The starting design was a 91-residue minibinder that laid its third helix against the helices of its target, the small subunit of bacterial exodeoxyribonuclease 7.

Target sequence: MKTEFLNGKEENMAKEKKIGLEELLKSEDPAKLMSGIKFENGMHLLEELVAQVEEGGLDLEKAMMSYERGIVVLDHLREVLSRAEQKLQVVQSDASGR

Starting design: STLERVRRRLERLEEELEEDRERVEESEAEGAEEALEGIEEALEGVDELMEWIDENIDNPSGPRGRIFAVETRLQANHLDTRSALVLALVQ

Predicted complex (target, then binder):
């Protein structure tokens, strides 16, 4: 990705918000950072985080911080899913003869 | 499956914690009492996570199933980390 010349022309790319693992771990407010992140992108981010901690080699302080950041991502994913499920419930309720 | 692998990992962690408890119970080192409390808490965490897995092992698909599987992996790793931290207090 970094080897492509056009990689820095963000103006021409889709406007889907994406963040990387380094950005997540360095953020002072990870909950705010997750705002606007779509389910699949957040899911991929969480899977990367978990894979990194499973590899080992992190000192205990970094492993604890990674856990805390993972919880923040999990909370975001649950919120996204809950909103989608609420929309589905409204559709099903309308179909039940109301 | 992923949940079965995590469950086996937790069983191994449980065995290790039980062995650690026996060593610390025989220790007169400073921090032994605090470490024993930490070991007991970790064993409770292992039991709770294994119960959570067993209650949900038949919910494998969809977005909630994906969240459940990755959360379980994160929690198991967290128990490993806490256990290592607690044992470092005695050594």

At the beginning of that helix, binder Pro63 and Ile67 met a hydrophobic patch formed by target Phe39, Leu77 and Leu81. In the middle, binder Val70 and Leu74 shared target Val50, and further along, binder His78, Thr81 and Leu85 covered target Tyr67, Met64, Ala63 and Leu60. Salt bridges joined binder Arg64, Arg66, Glu71 and Arg73 to target Glu85, Glu40, Arg78 and Glu54, respectively.

Every structure and outcome here reflects a computer prediction of the interface, and none was measured at the bench. Each mutant carried substitutions in the binder and was compared with its template, the best design up to that point.

## Mutant 1: Pro63Ile

Pro63Ile replaced the proline resting against target Phe39 and Leu81. Predicted affinity was lower, and the starting design remained the template. Isoleucine reached the same two partners, but nearby contacts rearranged: binder Arg64 left target Leu81, binder Ile67 left target Leu77, and binder Arg66 exchanged target Glu40 for Glu47. Proline often suits the first turn of a helix, and its rigidity may have helped position these neighbours.

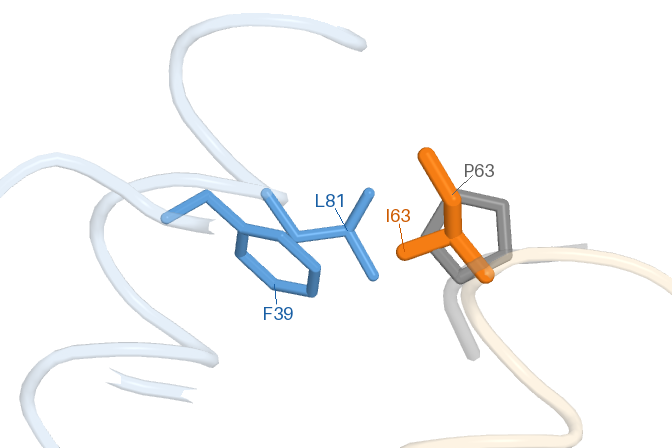
Pro63Ile, with the old side chain in gray, the new one in orange, and target Phe39 and Leu81 in blue. Each close-up shows one of several predicted models, with close polar atoms joined by dashes; the discussion ignores those that don't recur across predictions.

## Mutant 2: Arg73Tyr and Gln75Glu

Arg73Tyr removed an arginine that lay against target Val50 and paired with Glu54, while Gln75Glu put a charge on a side chain hydrogen-bonded to target Tyr67. The predicted effect was negative, so neither was kept. Glu75 preserved the hydrogen bond, and Tyr73 added target Val53 but could not form the salt bridge. Binder Val70 and Leu74 both lost some packing, suggesting a poorer fit at the centre of the helix.

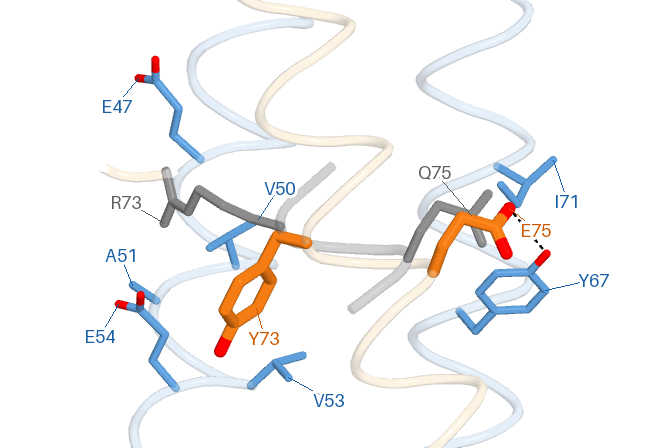
Arg73Tyr and Gln75Glu, with target residues including Val50, Val53, Glu54 and Tyr67.

## Mutant 3: Pro63Val and Asn77Leu

Pro63Val changed the residue on target Phe39 and Leu81, and Asn77Leu replaced an amide hydrogen-bonded to the backbone of target Val53. The pair gave much lower predicted affinity and was discarded. Val63 kept the proline's partners, while Leu77 touched target Val50, Val53 and Glu54. A leucine side chain cannot donate a hydrogen bond, and that loss may have compounded the loss of proline.

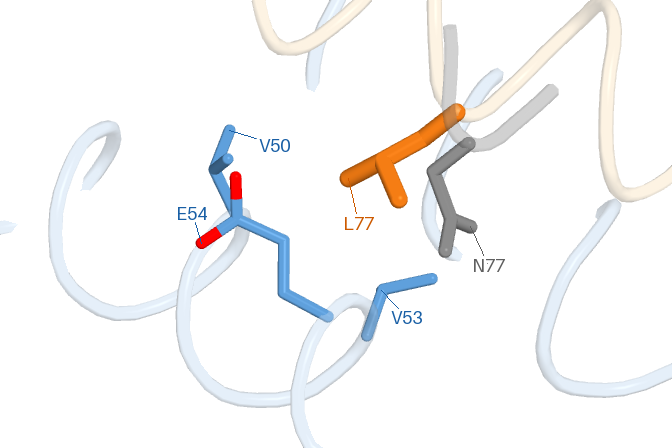
Asn77Leu beside target Val50, Val53 and Glu54.

## Mutant 4: Arg64Leu and Arg73Tyr

Arg64Leu replaced a residue that touched target Leu81, hydrogen-bonded to Ser82 and paired with Glu85. Arg73Tyr replaced the partner of target Val50 and Glu54. The predicted effect was strongly negative, and the template stood. The mutant could not be placed reliably on the target, so its contacts are unknown. Giving up two salt bridges at once is one possible cause.

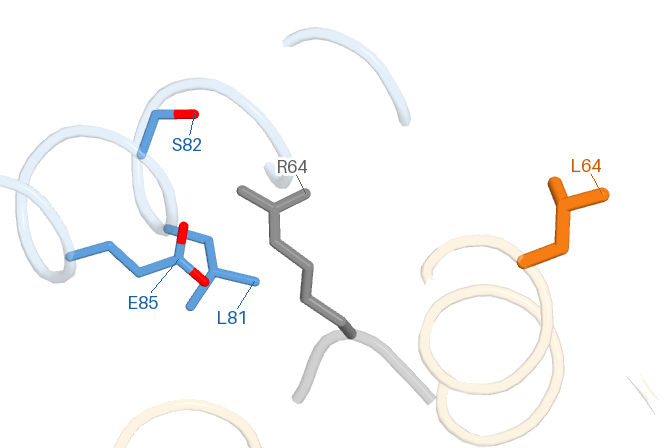
Arg64Leu laid onto the earlier design's pose, near target Leu81, Ser82 and Glu85.

## Mutant 5: Glu71Phe

Glu71Phe put an aromatic ring in place of a glutamate that contacted target Leu74 and paired with target Arg78. Predicted affinity was essentially unchanged, and glutamate was retained. The ring still lay against target Leu74, without the salt bridge. Either that bridge contributed little or nonpolar packing made up for it.

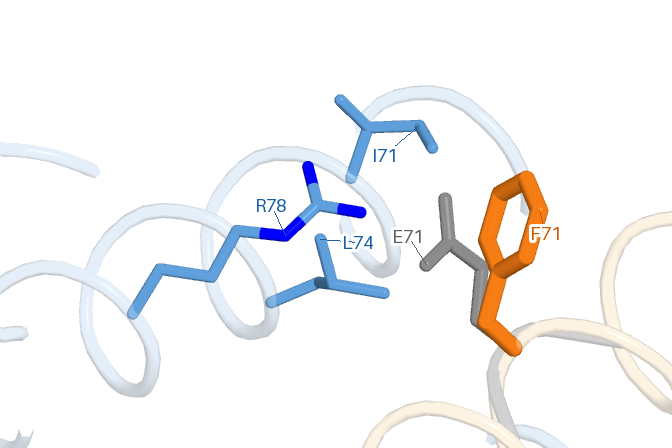
Glu71Phe among target Ile71, Leu74 and Arg78.

## Mutant 6: Trp52Glu

Trp52Glu altered a position in the binder's second helix that had no consistent contact with the target. Predicted affinity was higher, and this mutant became the template. Glu52 made no consistent contact either, and binder Val70 lost its contact with target Met43, so the interface does not explain the gain. A charged, helix-friendly residue may simply have suited the binder's own fold better.

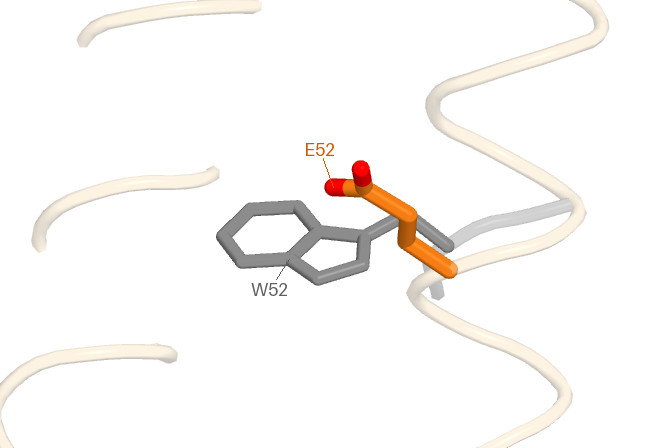
Trp52Glu, with no target residue near enough to be drawn.

## Mutant 7: Arg66Ile and His78Leu

Arg66Ile removed the partner of target Glu40, and His78Leu replaced a ring lying against target Met64 and Tyr67. Together they had a negative predicted effect and were dropped. Ile66 only grazed target Met43, Leu78 held only target Tyr67, and binder Gln75 lost its hydrogen bond to that tyrosine. The mutant seems to have surrendered polar interactions without gaining useful packing.

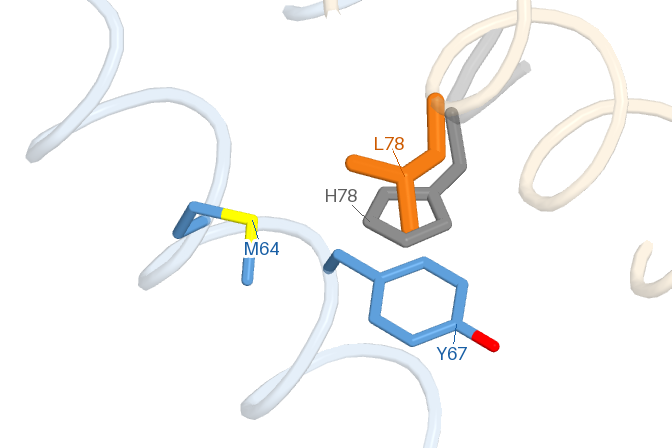
His78Leu next to target Met64 and Tyr67.

## Mutant 8: Pro63Trp and Glu71Asp

Pro63Trp enlarged the residue on target Phe39 and Leu81, while Glu71Asp shortened the acid contacting target Leu74 and Arg78. Predicted affinity came out lower, leaving the template in place. Trp63 additionally reached target Val80 and Asp71 kept the salt bridge, but the binder shifted on the target. Accommodating the bulky ring or the shorter acid may have caused that shift.

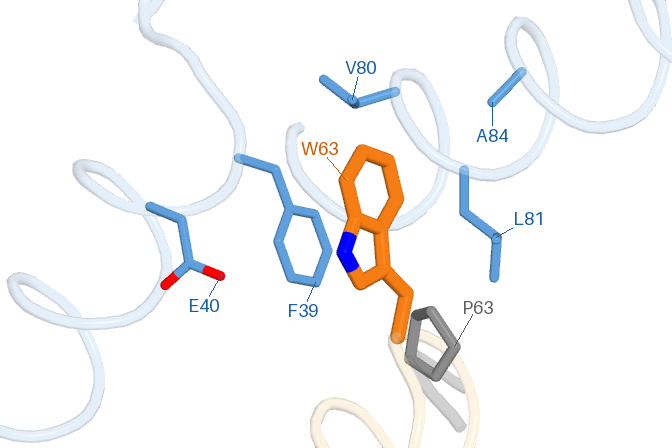
Pro63Trp with target Phe39, Glu40, Val80, Leu81 and Ala84.

## Mutant 9: Glu18Arg and Leu85Met

Glu18Arg reversed a charge in the first helix that had no regular target partner, and Leu85Met changed a residue resting on target Leu60. The predicted effect was positive, and both entered the template. Met85 kept target Leu60 and also reached target Met64. Its longer, flexible side chain plausibly covered this hydrophobic patch better, although Arg18 may have contributed without a lasting contact.

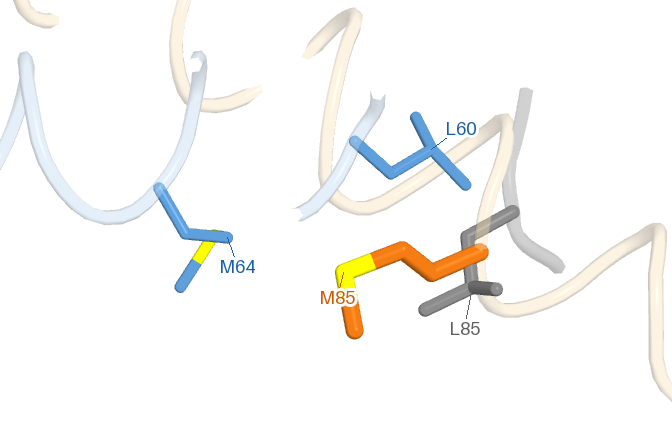
Leu85Met beside target Leu60 and Met64.

## Mutant 10: Met85Arg

Met85Arg exchanged the methionine spanning target Leu60 and Met64 for another long side chain. Predicted affinity was lower, so methionine stayed. Arg85 touched only target Leu60, and binder Thr81 also lost target Met64. Length alone was apparently insufficient, probably because a charged tip is a poor match for this nonpolar surface.

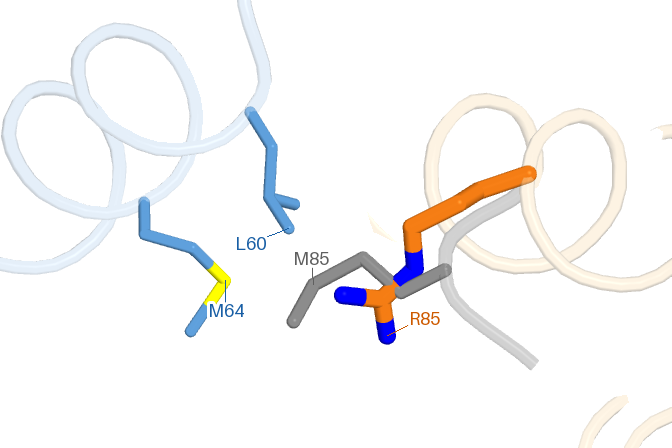
Met85Arg beside target Leu60 and Met64.

## Mutant 11: Arg66Asn and Arg73Ala

Arg66Asn and Arg73Ala removed the arginines paired with target Glu40 and Glu54, respectively. The predicted effect was about neutral, and neither was adopted. Asn66 just brushed target Met43, and Ala73 kept the arginine's contact with target Val50. Meanwhile Arg5 and Arg9, in the binder's first helix, formed salt bridges to target Glu54, which may have compensated for the losses.

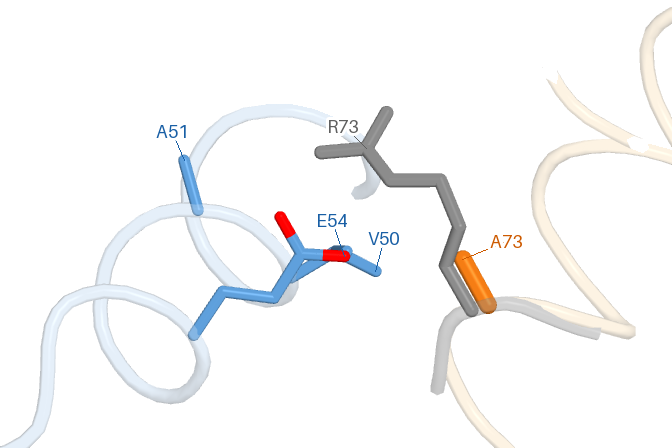
Arg73Ala near target Val50, Ala51 and Glu54.

## Mutant 12: Ser61Asp

Ser61Asp added a charge in the loop before the third helix, where serine had no persistent target contact. Predicted affinity held about level, and serine was kept. Aspartate also found no partner, consistent with a position that has little influence on the interface.

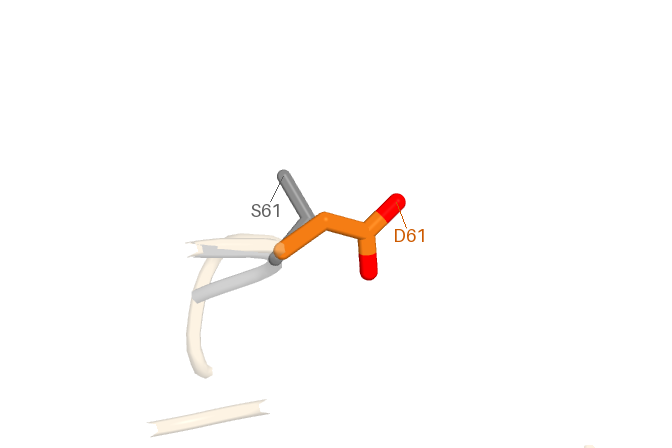
Ser61Asp, with no target residue close enough to show.

## Mutant 13: Arg64Glu and Thr81Trp

Arg64Glu reversed a charge that lay on target Leu81, paired with target Glu85 and sat near the like-charged target Arg78. Thr81Trp enlarged a residue touching target Ala63 and Met64. The combination was set aside with lower predicted affinity. Glu64 kept target Leu81 but now faced a like charge in Glu85. Trp81 spread over target Leu58, Asp59, Leu60 and Ala63, while binder positions 78, 81 and 85 all lost target Met64. The large ring may have disrupted their shared packing.

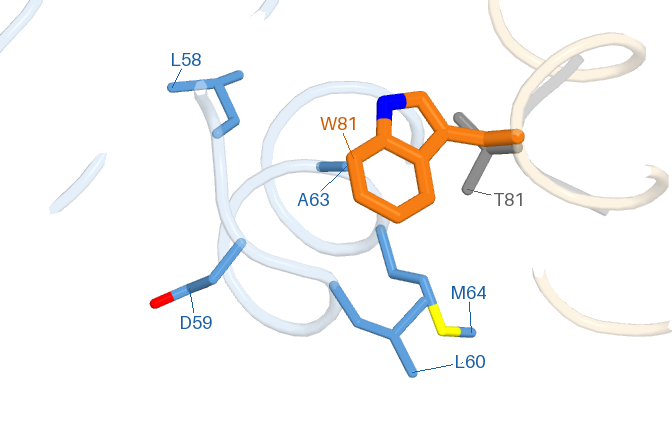
Thr81Trp with target Leu58, Asp59, Leu60, Ala63 and Met64.

## Mutant 14: Arg73His and Thr81Met

Arg73His changed the partner of target Val50 and Glu54, and Thr81Met lengthened the residue on target Ala63 and Met64. Their predicted effect was negative, and neither went forward. His73 hydrogen-bonded to target Glu54, binder Arg9 took over the salt bridge, and Met81 added target Leu60. Binder Val70 lost target Val50, but that had also happened in mutant 11 without a net penalty, so the contacts offer no clear explanation.

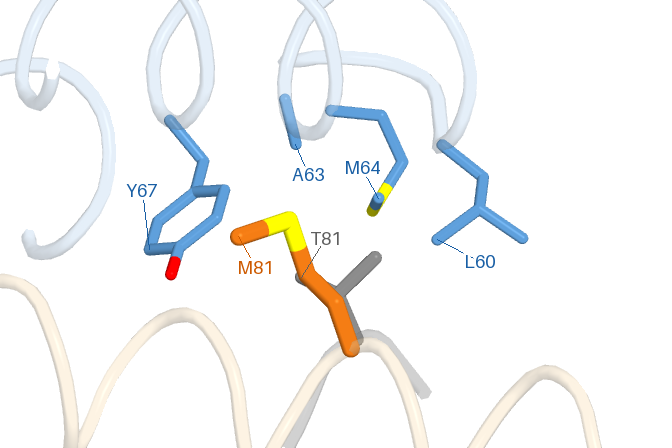
Thr81Met among target Leu60, Ala63, Met64 and Tyr67.

## Mutant 15: Arg66Asn and Glu71Lys

Arg66Asn removed the partner of target Glu40, while Glu71Lys reversed the charge beside target Leu74 and Arg78. Predicted affinity was far lower, and the template was unchanged. The binder moved, neither new residue held a stable contact, and binder Gln75 left target Tyr67. Since Asn66 and an uncharged residue at 71 had each been tolerated earlier, repulsion between Lys71 and target Arg78 is a plausible cause, though lysine was never tried alone.

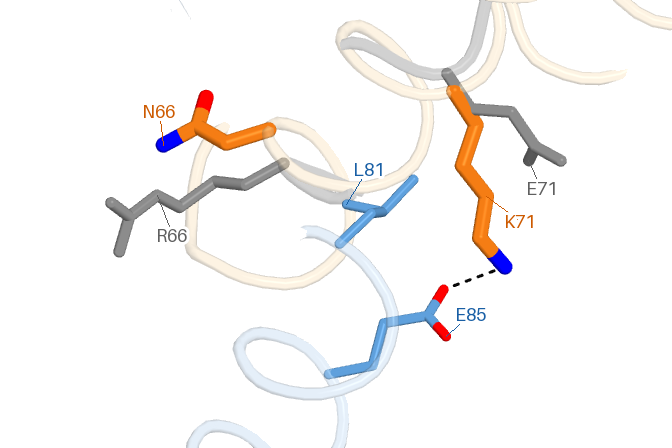
Glu71Lys and Arg66Asn, with the old binder laid onto the new pose and target Leu81 and Glu85 drawn.

## Mutant 16: Val70Ile and Arg73Ile

Val70Ile enlarged a residue on target Leu46 and Val50, and Arg73Ile removed the charge paired with target Glu54. There was no appreciable change in predicted affinity, and the template stayed. Ile70 touched target Leu46 and Glu47, while Ile73 lay against target Val50 and Glu54. Nonpolar packing here may have been enough to replace the salt bridge.

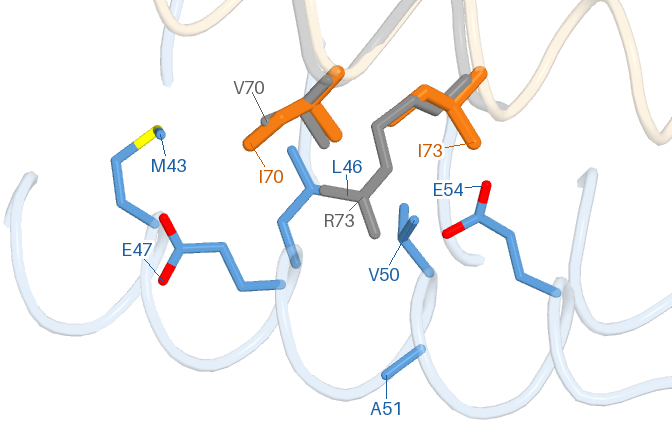
Val70Ile and Arg73Ile, with target residues including Leu46, Glu47, Val50 and Glu54.

## Mutant 17: Pro63Met and Ala84Leu

Pro63Met placed a flexible side chain where proline met target Phe39 and Leu81, and Ala84Leu extended a residue that scarcely reached target Leu60. The predicted effect was negative, so both were left behind. Met63 kept the proline's partners and Leu84 made fuller contact with target Leu60. These contacts do not account for the decline, but losing proline's backbone constraint could.

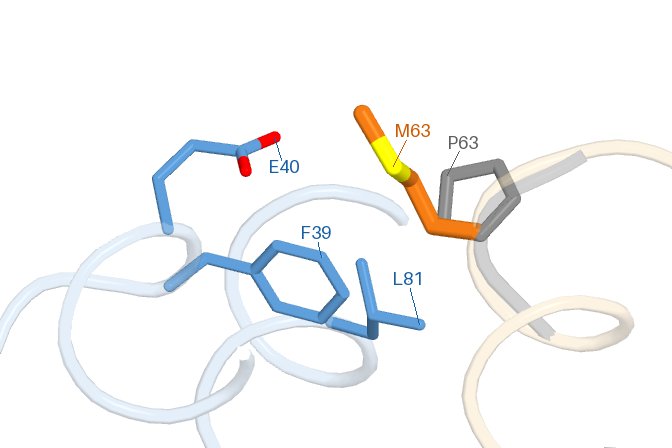
Pro63Met near target Phe39, Glu40 and Leu81.

## Mutant 18: Ala42Ile and Arg64Glu

Ala42Ile changed a second-helix residue with no regular target contact, and Arg64Glu reversed the charge lying on target Leu81 between Arg78 and Glu85. With higher predicted affinity, this mutant became the template. Ile42 stayed out of the interface, and Glu64 traded a like-charge encounter with target Arg78 for one with Glu85.

Elsewhere, binder Arg9 paired with target Glu54, binder Leu74 gained target Ile71, and binder Asn77 hydrogen-bonded to the backbone of target Val50, while binder Gln75 largely withdrew from target Tyr67. Altered packing within the binder or a different charge balance could have been responsible. Glu64 had also appeared in the unfavourable mutant 13, and neither substitution can be credited alone.

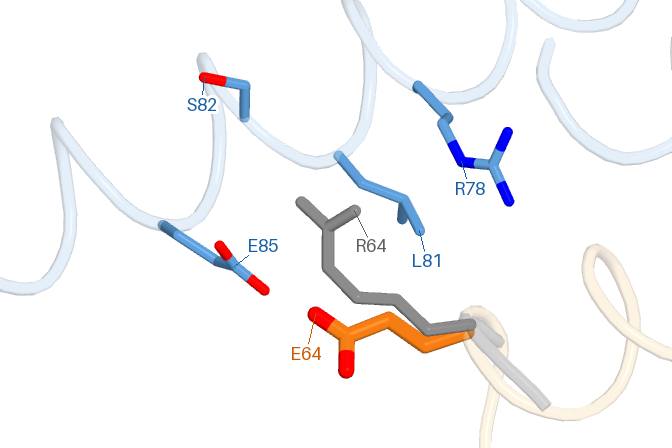
Arg64Glu with target Arg78, Leu81, Ser82 and Glu85.

## Mutant 19: Ile67Leu and Gln75Phe

Ile67Leu reshaped a residue contacting target Phe39, Leu77, Arg78 and Leu81, and Gln75Phe replaced one that skimmed target Tyr67 and Ile71. Predicted affinity was much the same, and neither was taken up. Leu67 exchanged target Phe39 and Leu81 for target Met43 and Leu74, while Phe75 settled against target Tyr67 and Ile71. Both substitutions may have been neutral, or their effects may have cancelled.

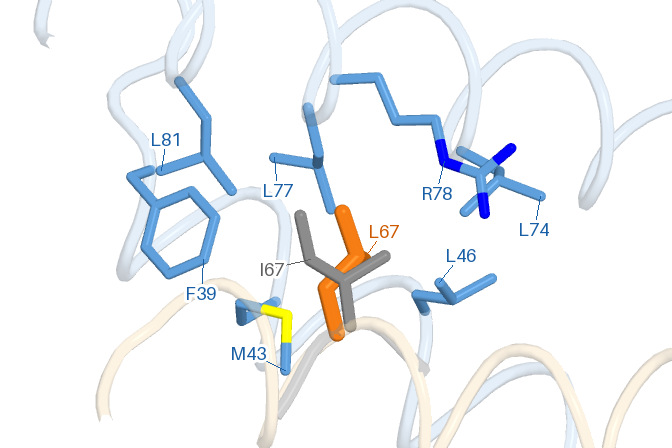
Ile67Leu among target residues including Phe39, Met43, Leu74, Leu77, Arg78 and Leu81.

## The final design

The best design was mutant 18, which carried Glu18Arg, Ala42Ile, Trp52Glu, Arg64Glu and Leu85Met. Its predicted affinity was far higher than that of the starting design, and its interface was modelled with confidence.

Final sequence: STLERVRRRLERLEEELREDRERVEESEAEGAEEALEGIEEILEGVDELMEEIDENIDNPSGPEGRIFAVETRLQANHLDTRSAMVLALVQ

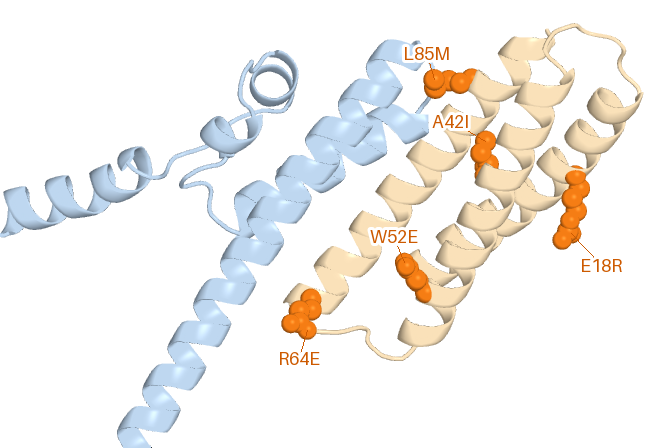
The final complex, with the target in pale blue, the binder in pale orange, and side chains that differ from the start as orange spheres.

## What this target wants

The predictions favoured a helix with a largely nonpolar face. Binder Pro63 and Ile67 covered the patch around target Phe39 and Leu81, binder Val70 and Leu74 held the centre around target Val50, and binder His78, Thr81, Ala84 and Met85 covered the region of target Leu60 and Met64. Binder Asn77 supplied a hydrogen bond to the target backbone.

Every mutant lacking Pro63 had lower predicted affinity, although only isoleucine was tried alone. Position 85 favoured flexible, nonpolar methionine over arginine. Larger residues at 81, leucine at 77 or 78, and aromatic rings at 73 appeared only in unfavourable pairs, which argues for caution without establishing individual blame.

The salt bridges from binder positions 64, 66, 71 and 73 were each dispensable in some setting, but the predictions warned against the pairs Arg64Leu with Arg73Tyr and Arg66Asn with Glu71Lys. Overall, they favoured keeping the proline, preserving the packing around target Met64, avoiding a positive charge at binder position 71, and attending to positions outside the interface, where Trp52Glu alone raised predicted affinity.